Engineer: The target is an AcrR family DNA-binding transcriptional regulator from Hyphomicrobiales: MSITTRRARSENKKTLLREESVRRLTASAVRLIVEKGYHASTLQEIADGAGLTKGAIFFYFDSKENLLLNILDRAEMEIVDTLIEHLDTLQTTAAEKIAAFFRFTSQQGISRPYELLCLIKMSIEGRNSTELADKRVYQIYERIRGKLEEIVREGKSTGEFAPSLPSSEFASVIIAMHDGMMLEWHRRGKDIDGKILVRTVWKTILNGVVVKQPTEDDRATGRN

The starting nanobody, numbered sequentially along its chain, is: EVQLVESGGGLVEAGGSLRLSCVASGLTFSRYNMAWFRQVPGQEREFVSHISSRSSIIYYADSVKGRFTISRDNAKNAMYLQMNELKPDDTAVYYCAAQRFSGGVLIKPDLADFWGQGTQVTVSS

Here is the predicted structure of the unmutated complex.
């Protein structure tokens, strides 16, 4: 076994151990940020929630701000990049792509219950605390809004949506309804059926903008 | 196979400038944190600068702040280090290092997943 092969095996084991520690620290931090806010969450509380020490936070991130920026970048990489790739591969209608957006993001909310809420929280809290975090949140949301606007324009070009539909504003409406839905789901917990909520939201949005197809009666009676 | 290839090293007079490049292959570059480290023979590798996968975290060792600028171009799979106001103490082999994003920030040699072969920078007085 070569020195390169033995070193690669050792580096892989070390990498997995580091990734687990980082995962625990970021999960603890994300939960605390959502529950009590970024500034109110102490490094000691974050470390305790991860079953690690404050020394581990300094070892991996060097600062609380770097930990926050890592959380934002992780959310972009794990959720937003994947969402955009998924939407880009779909061969379907614009309305179905919007429904897929809601289905994808709701499944992320189940498997990663705090990450999307953290983005929402930091879109407000970051304005007073860190210019870098505020910039990152804005950039992340602009990528999502840009993709949704592209899908809306596609639906207008195929006749699925009315030509008069304002594409940029409607993309913002989709985001607003999504973020509001996530907050309502969090607030209600078990008092609301999350799957029904998600489906109701995107169906409501689409019923307001999809051009209706002629009915069977319209085809049967429409002559001349 | 992952490869990190440094270039741009050389001999320069004190007060001069150099620009180092690191070109990566065999990995999804936009998912990796990148850093520069340097080493003088007989010493451990010293952290120089770090840039996260999305450029949201940019970090400099105190000894190089204000003189060195790290950047990356994810479309070209490349990272750069612009070194200005070079001093004899900057003489070292400079290494490009990569860390999977999920590893935190790359500020210690033990956190690197991959290393380049290094490029020599020599600053004459």
């Amino acid at each position: 076994m070569s020195i390169t092969t033995r070193r690669a095996r050792s580096e892989n084991k070390k990498t997995l151990l580091r990734e687990e520690s980082v995962r625990r620290l970021t999960a603890s931090a994300v939960r605390l940020i959502v529950e009590k806010g970024y500034h109110a969450s102490t490094l000691q509380e974050i470390a305790d929630g991860a079953g690690l020490t404050k020394g581990a936070i300094f070892f991996y991130f060097d600062s609380k701000e770097n930990l926050l920026l890592n959380i934002l970048d992780r959310a972009e990489m794990e959720i937003v990049d994947t969402l955009i790739e998924h939407l880009d591969t779909l061969q379907t209608t614009a309305a179905e792509k919007i429904a897929a957006f809601f289905r994808f993001t709701s499944q992320q909310g189940i498997s990663r219950p705090y990450e999307l809420l953290c983005l929402i929280k930091m879109s407000i809290e970051g304005r007073n605390s860190t210019e870098l975090a505020d910039k990152r949140v804005y950039q992340i949301y602009e990528r999502i809004r840009g993709k949704l606007e592209e899908i809306v324009r596609e639906g207008k070009s195929t006749g699925e949506f009315a030509p008069s539909l304002p594409s940029s504003e409607f993309a913002s409406v989709i985001i607003a309804m999504h973020d509001g839905m996530m907050l309502e789901w969090h607030r209600r917990g078990k008092d609301i059926d999350g799957k029904i909520l998600v489906r109701t939201v995107w169906k409501t949005i689409l019923n307001g903008v999809v051009v209706k197809q002629p009915t069977e009666d319209d085809r049967a009676t429409g002559r001349n | 196979e992952v490869q990190l290839v440094e270039s741009g090293g050389g001999l320069v007079e004190a007060g001069g400038s150099l620009r180092l490049s690191c070109v990566a292959s065999g990995l999804t570059f936009s998912r990796y944190n990148m850093a520069w480290f340097r080493q003088v023979p007989g010493q451990e590798r010293e952290f120089v600068s770090h840039i996260s996968s999305r450029s949201s975290i940019i970090y400099y060792a105190d000894s190089v702040k204000g003189r060195f600028t790290i950047s990356r171009d994810n479309a070209k799979n490349a990272m750069y280090l612009q070194m200005n106001e070079l001093k004899p103490d900057d003489t070292a082999v400079y290494y490009c290092a990569a860390q999977r994003f999920s590893g935190g920030v790359l500020i210690k040699p033990d956190l690197a997943d991959f290393w380049g072969q290094g490029t020599q920078v020599t600053v004459s007085s």

Analyst: Every structure and effect described here comes from a prediction model rather than a measurement.

Engineer: What does L111F in the binder's CDR3 do?

Analyst: The modelled interface improves, and this mutant becomes the parent sequence. Leucine lies against the target's R18, F59 and Y60. Phenylalanine keeps R18 and F59 and adds a backbone hydrogen bond to R18. Its flat ring may suit these arginine and aromatic neighbors.

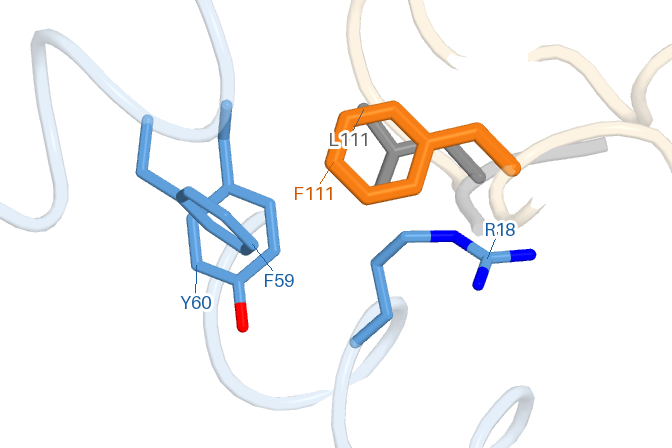
L111F beside the target's R18, F59 and Y60, with the old side chain gray, the new one orange and target residues blue. Dashes in these pictures mark polar contacts in a single prediction; the description keeps to bonds found in a majority of the models.

Engineer: And Y59L in CDR2, with G103P and F111L in CDR3?

Analyst: That mutant underperforms in silico. The binder's Y59 hydrogen-bonds to the target's D62 and N66, which leucine only grazes. Proline adds no contact, and the binder's R100 and S102 lose their bonds to the target's E19. Undoing L111F probably contributes too.

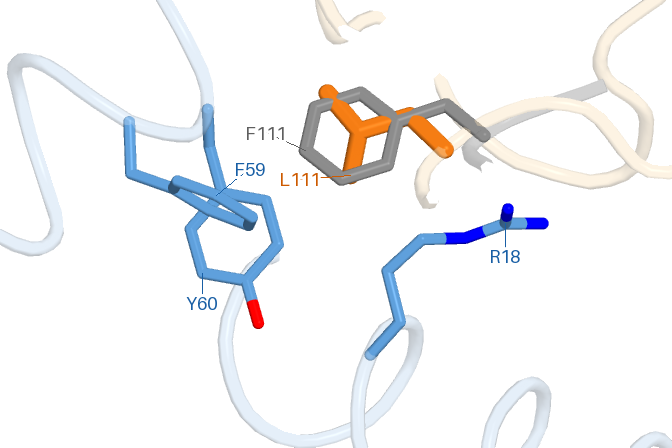
F111L with the target's R18, F59 and Y60.

Engineer: What about S56D in CDR2, plus F101D and K108R in CDR3?

Analyst: They are predicted to be severely damaging. The model finds no reliable placement for the binder, so the new contacts are unknown. Both replaced residues at 56 and 101 touch the target's D73, so aspartates there could repel it.

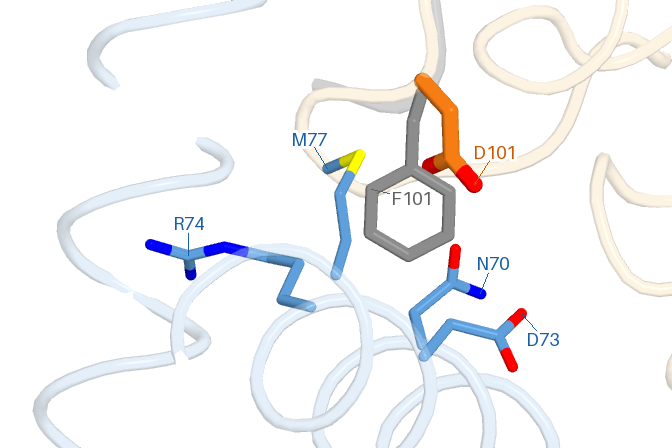
F101D with the target's N70, D73, R74 and M77.

Engineer: How do S30A in CDR1 and R54T and I57R in CDR2 fare?

Analyst: They are expected to reduce affinity sharply. Threonine hydrogen-bonds to the target's D73 but loses arginine's salt bridges to E76 and D81 and its contact with M77, probably through lack of reach. At 57, arginine trades packing against the target's N66 for a hydrogen bond. Position 30 makes no lasting contact either way.

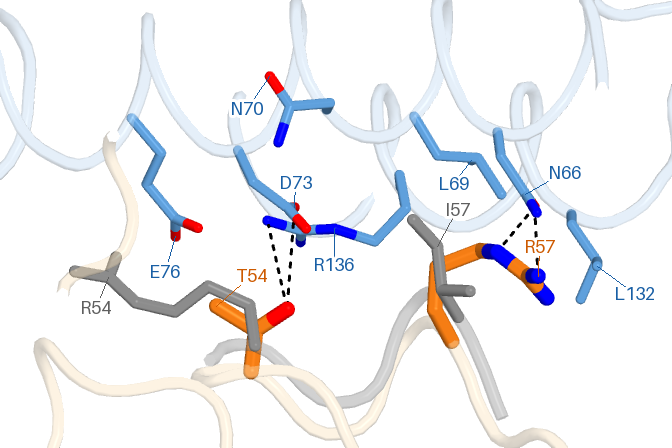
R54T and I57R near the target's N66, L69, D73 and E76.

Engineer: Suppose we combine S52G and I57Y in CDR2 with Q99H in CDR3?

Analyst: The modelled interface deteriorates. Tyrosine keeps the target's L69 but shifts from N66 to hydrogen-bond with N70, while positions 52 and 99 hardly engage. CDR3 gains some contacts, but the binder's R31 leaves the target's M77 and its Y59 loses the bond to D62. The larger ring may displace its neighbors.

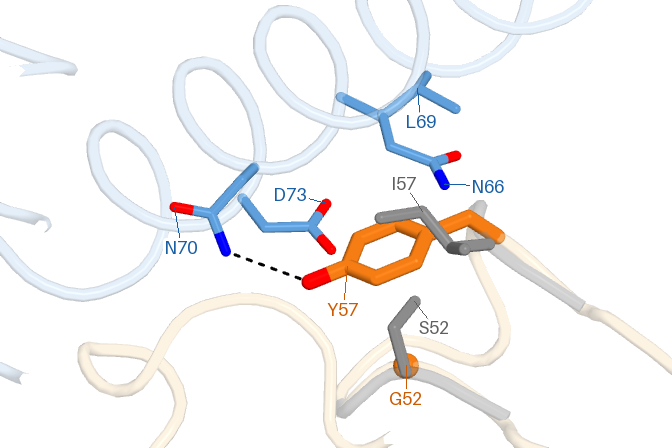
I57Y and S52G with the target's N66, L69, N70 and D73.

Engineer: What happens with R54Y in CDR2, and V105I and K108R in CDR3?

Analyst: The combination is computed to be favorable and becomes the parent sequence. Arginine at 54 pairs with the target's E76 and D81 but sits near its positive R143. Tyrosine plausibly relieves that repulsion while covering D73, E76, M77 and R136 and hydrogen-bonding to D81 and the M77 backbone. I105 keeps the target's F61 and adds N66, though a backbone bond to Y60 goes, and R108 rests on the target's F59 as lysine does. No single substitution can take the credit.

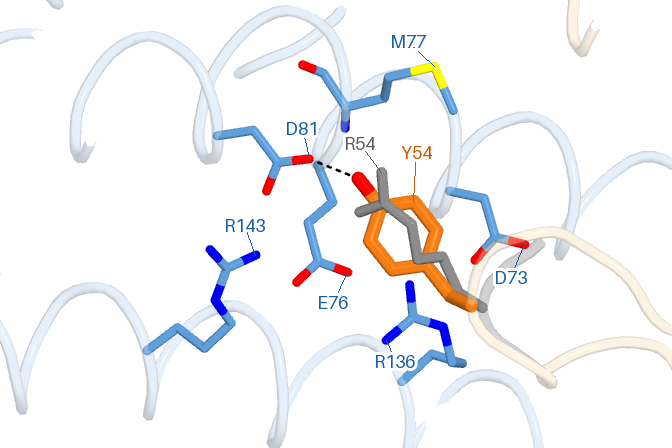
R54Y among the target's D73, E76, M77, D81, R136 and R143.

Engineer: And S52R alone, in CDR2?

Analyst: It underperforms badly in silico. Serine just brushes the target's D73, whereas arginine forms a salt bridge with it and a hydrogen bond to N70. The binder's R100 does lose its salt bridge to the target's E19, but the contacts don't fully explain so large a drop.

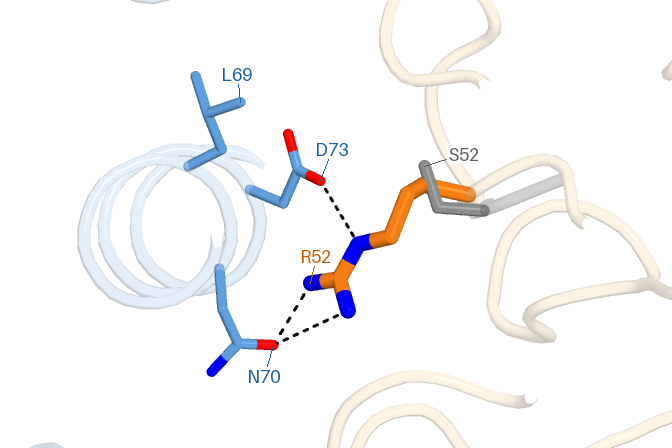
S52R with the target's L69, N70 and D73.

Engineer: What of S53V in CDR2 with P109D in CDR3?

Analyst: The pair is predicted to be advantageous, and both join the parent sequence. Serine scarcely reaches the target's M77, while valine packs against M77 and D73, a reasonable fit for a small nonpolar group beside methionine. Neither residue at 109 keeps a target contact, though an indirect effect is possible.

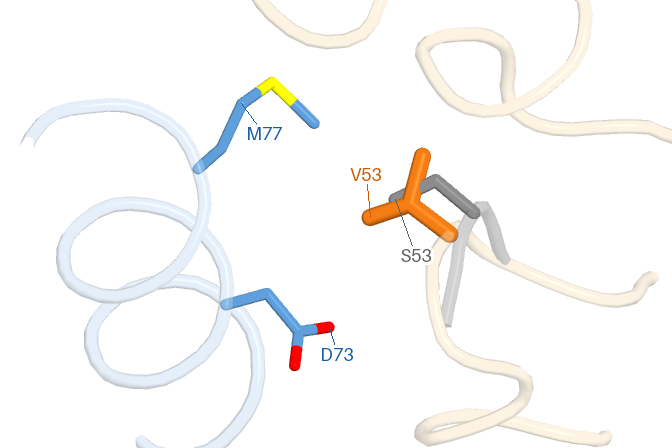
S53V with the target's D73 and M77.

Engineer: How about Y54R, F101D and F111L together?

Analyst: The modelled interface deteriorates greatly. R54 regains its salt bridges but again lies near the target's R143. Aspartate at 101 pairs with the target's R74, giving up phenylalanine's packing across N70, D73, R74 and M77. L111 loses the target's R18, and the binder's V53 comes away too. Salt bridges seem a poor exchange for this packing.

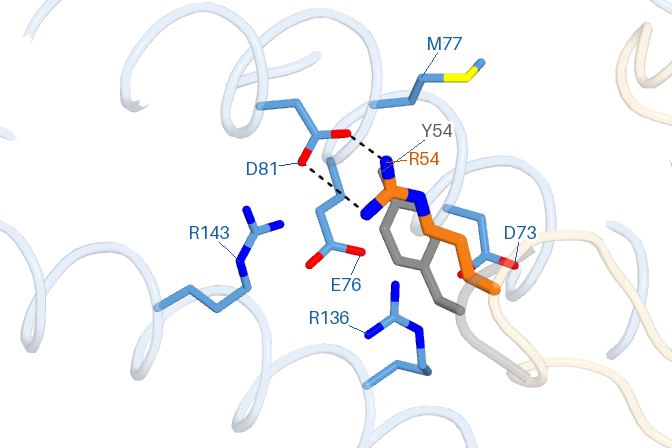
Y54R among the target's D73, E76, M77, D81, R136 and R143.

Engineer: And Y54D, with S102T and D110K in CDR3?

Analyst: These are computed to be highly unfavorable, and no dependable bound structure emerges. Aspartate would put negative charge beside the target's D73, E76 and D81. The other substitutions could disturb S102's bond to the target's E19 and bring a lysine near its R18, but these are inferences from the parent sequence.

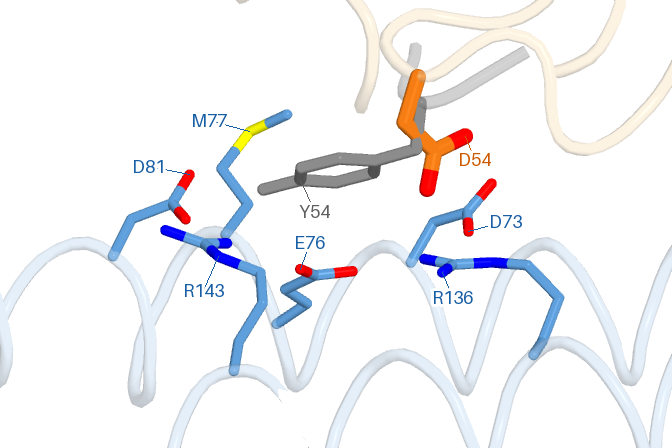
Y54D laid onto the parent sequence's pose, near the target's D73, E76, M77 and D81.

Engineer: What do G104R and F111W do in CDR3?

Analyst: They are expected to reduce affinity. Glycine's backbone bonds to the target's N70. Arginine loses that bond and lies against V22, Y60 and the like-charged R18, which may repel it. Tryptophan loses the target's Y60, and the binder's S102 and I105 part from E19 and F61, respectively.

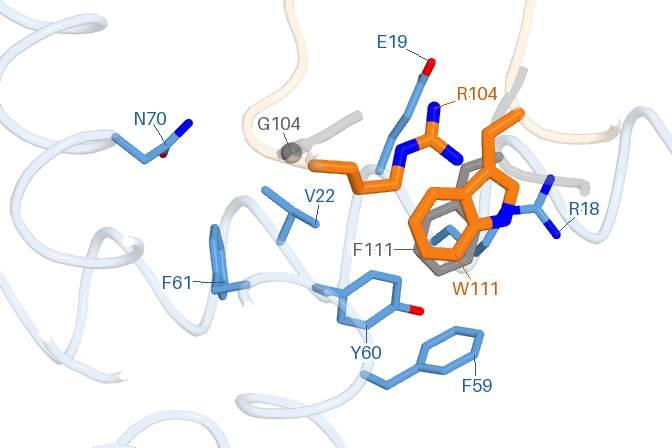
G104R and F111W near the target's R18, V22, F59, Y60 and N70.

Engineer: What about V53S, S56D and D110T?

Analyst: This mutant is predicted to be damaging. Serine at 53 gives up valine's packing on the target's D73 and M77. Aspartate at 56 gains a salt bridge to the target's R136, but replaces a hydrogen bond to D73 with probable repulsion. T110 preserves the backbone bond to the target's R18.

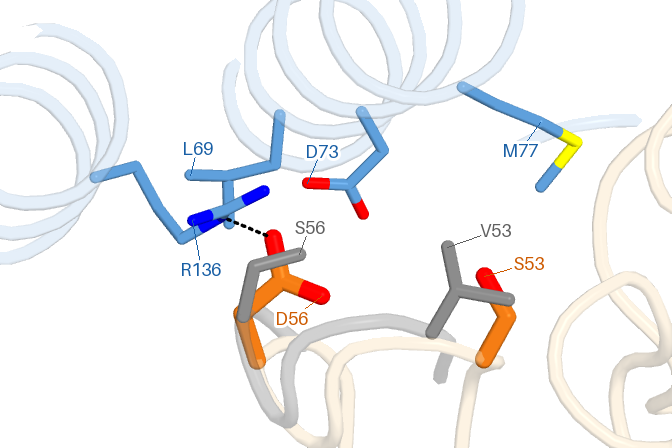
S56D and V53S with the target's L69, D73, M77 and R136.

Engineer: And F101L with I105L?

Analyst: They are predicted to be tolerated, with little change, so the parent sequence stays. L101 loses the target's N70 but still covers D73, R74 and M77, and L105 meets F61 and N66 as isoleucine does. Nonpolar bulk seems to matter more here than exact shape.

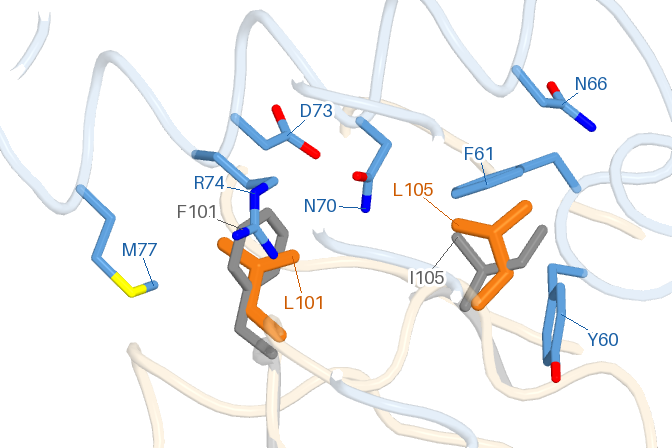
F101L and I105L near the target's F61, N66, N70, D73, R74 and M77.

Engineer: How does S56Q with F111Y fare?

Analyst: The pair is computed to be strongly unfavorable. Glutamine bonds to the target's Q139 instead of D73. Tyrosine loses the target's Y60 and the backbone bond to R18, and the binder's D110 and D113 also lose their bonds to R18. The added hydroxyl may fit poorly, though either substitution could be responsible.

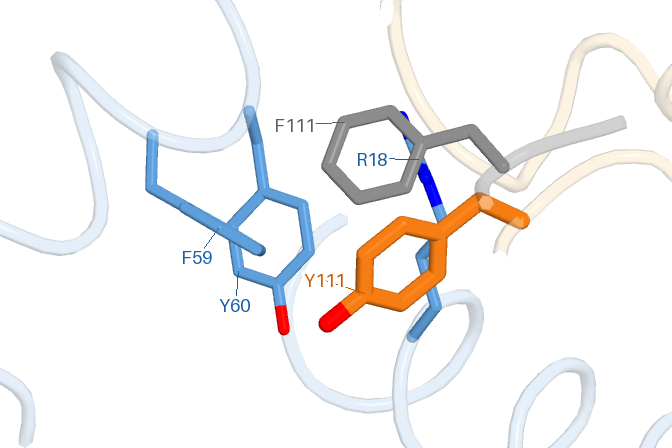
F111Y with the target's R18, F59 and Y60.

Engineer: Which design comes out best overall?

Analyst: The one carrying S53V, R54Y, V105I, K108R, P109D and L111F, which far outperforms the starting nanobody in silico and has a confidently predicted interface: EVQLVESGGGLVEAGGSLRLSCVASGLTFSRYNMAWFRQVPGQEREFVSHISVYSSIIYYADSVKGRFTISRDNAKNAMYLQMNELKPDDTAVYYCAAQRFSGGILIRDDFADFWGQGTQVTVSS

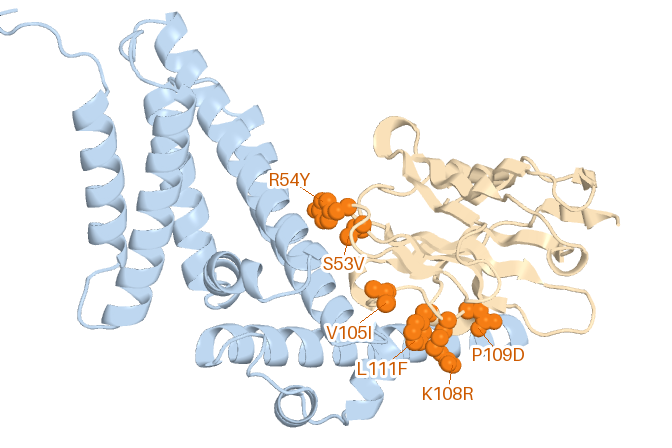
The final complex, with the target pale blue, the binder pale orange and side chains that differ from the start as orange spheres.

Engineer: So what does this target want from a binder?

Analyst: The predictions favor close packing supported by hydrogen bonds. Around the target's D73 and M77, that means valine at binder position 53, tyrosine at 54, serine at 56, and phenylalanine or leucine at 101. Isoleucine at 57 and isoleucine or leucine at 105 cover the target's N66, while the binder's Y59 bonds to D62. Phenylalanine at 111 suits the target's R18, F59 and Y60, and the binder's R100, S102, D110 and D113 supply polar links to E19 and R18.

The predictions argue against arginine at 52 and, less certainly because these come in combinations, against aspartate at 54, 56 or 101, arginine at 104, and rings larger than phenylalanine's at 111. A new salt bridge alone is no sign of a better design.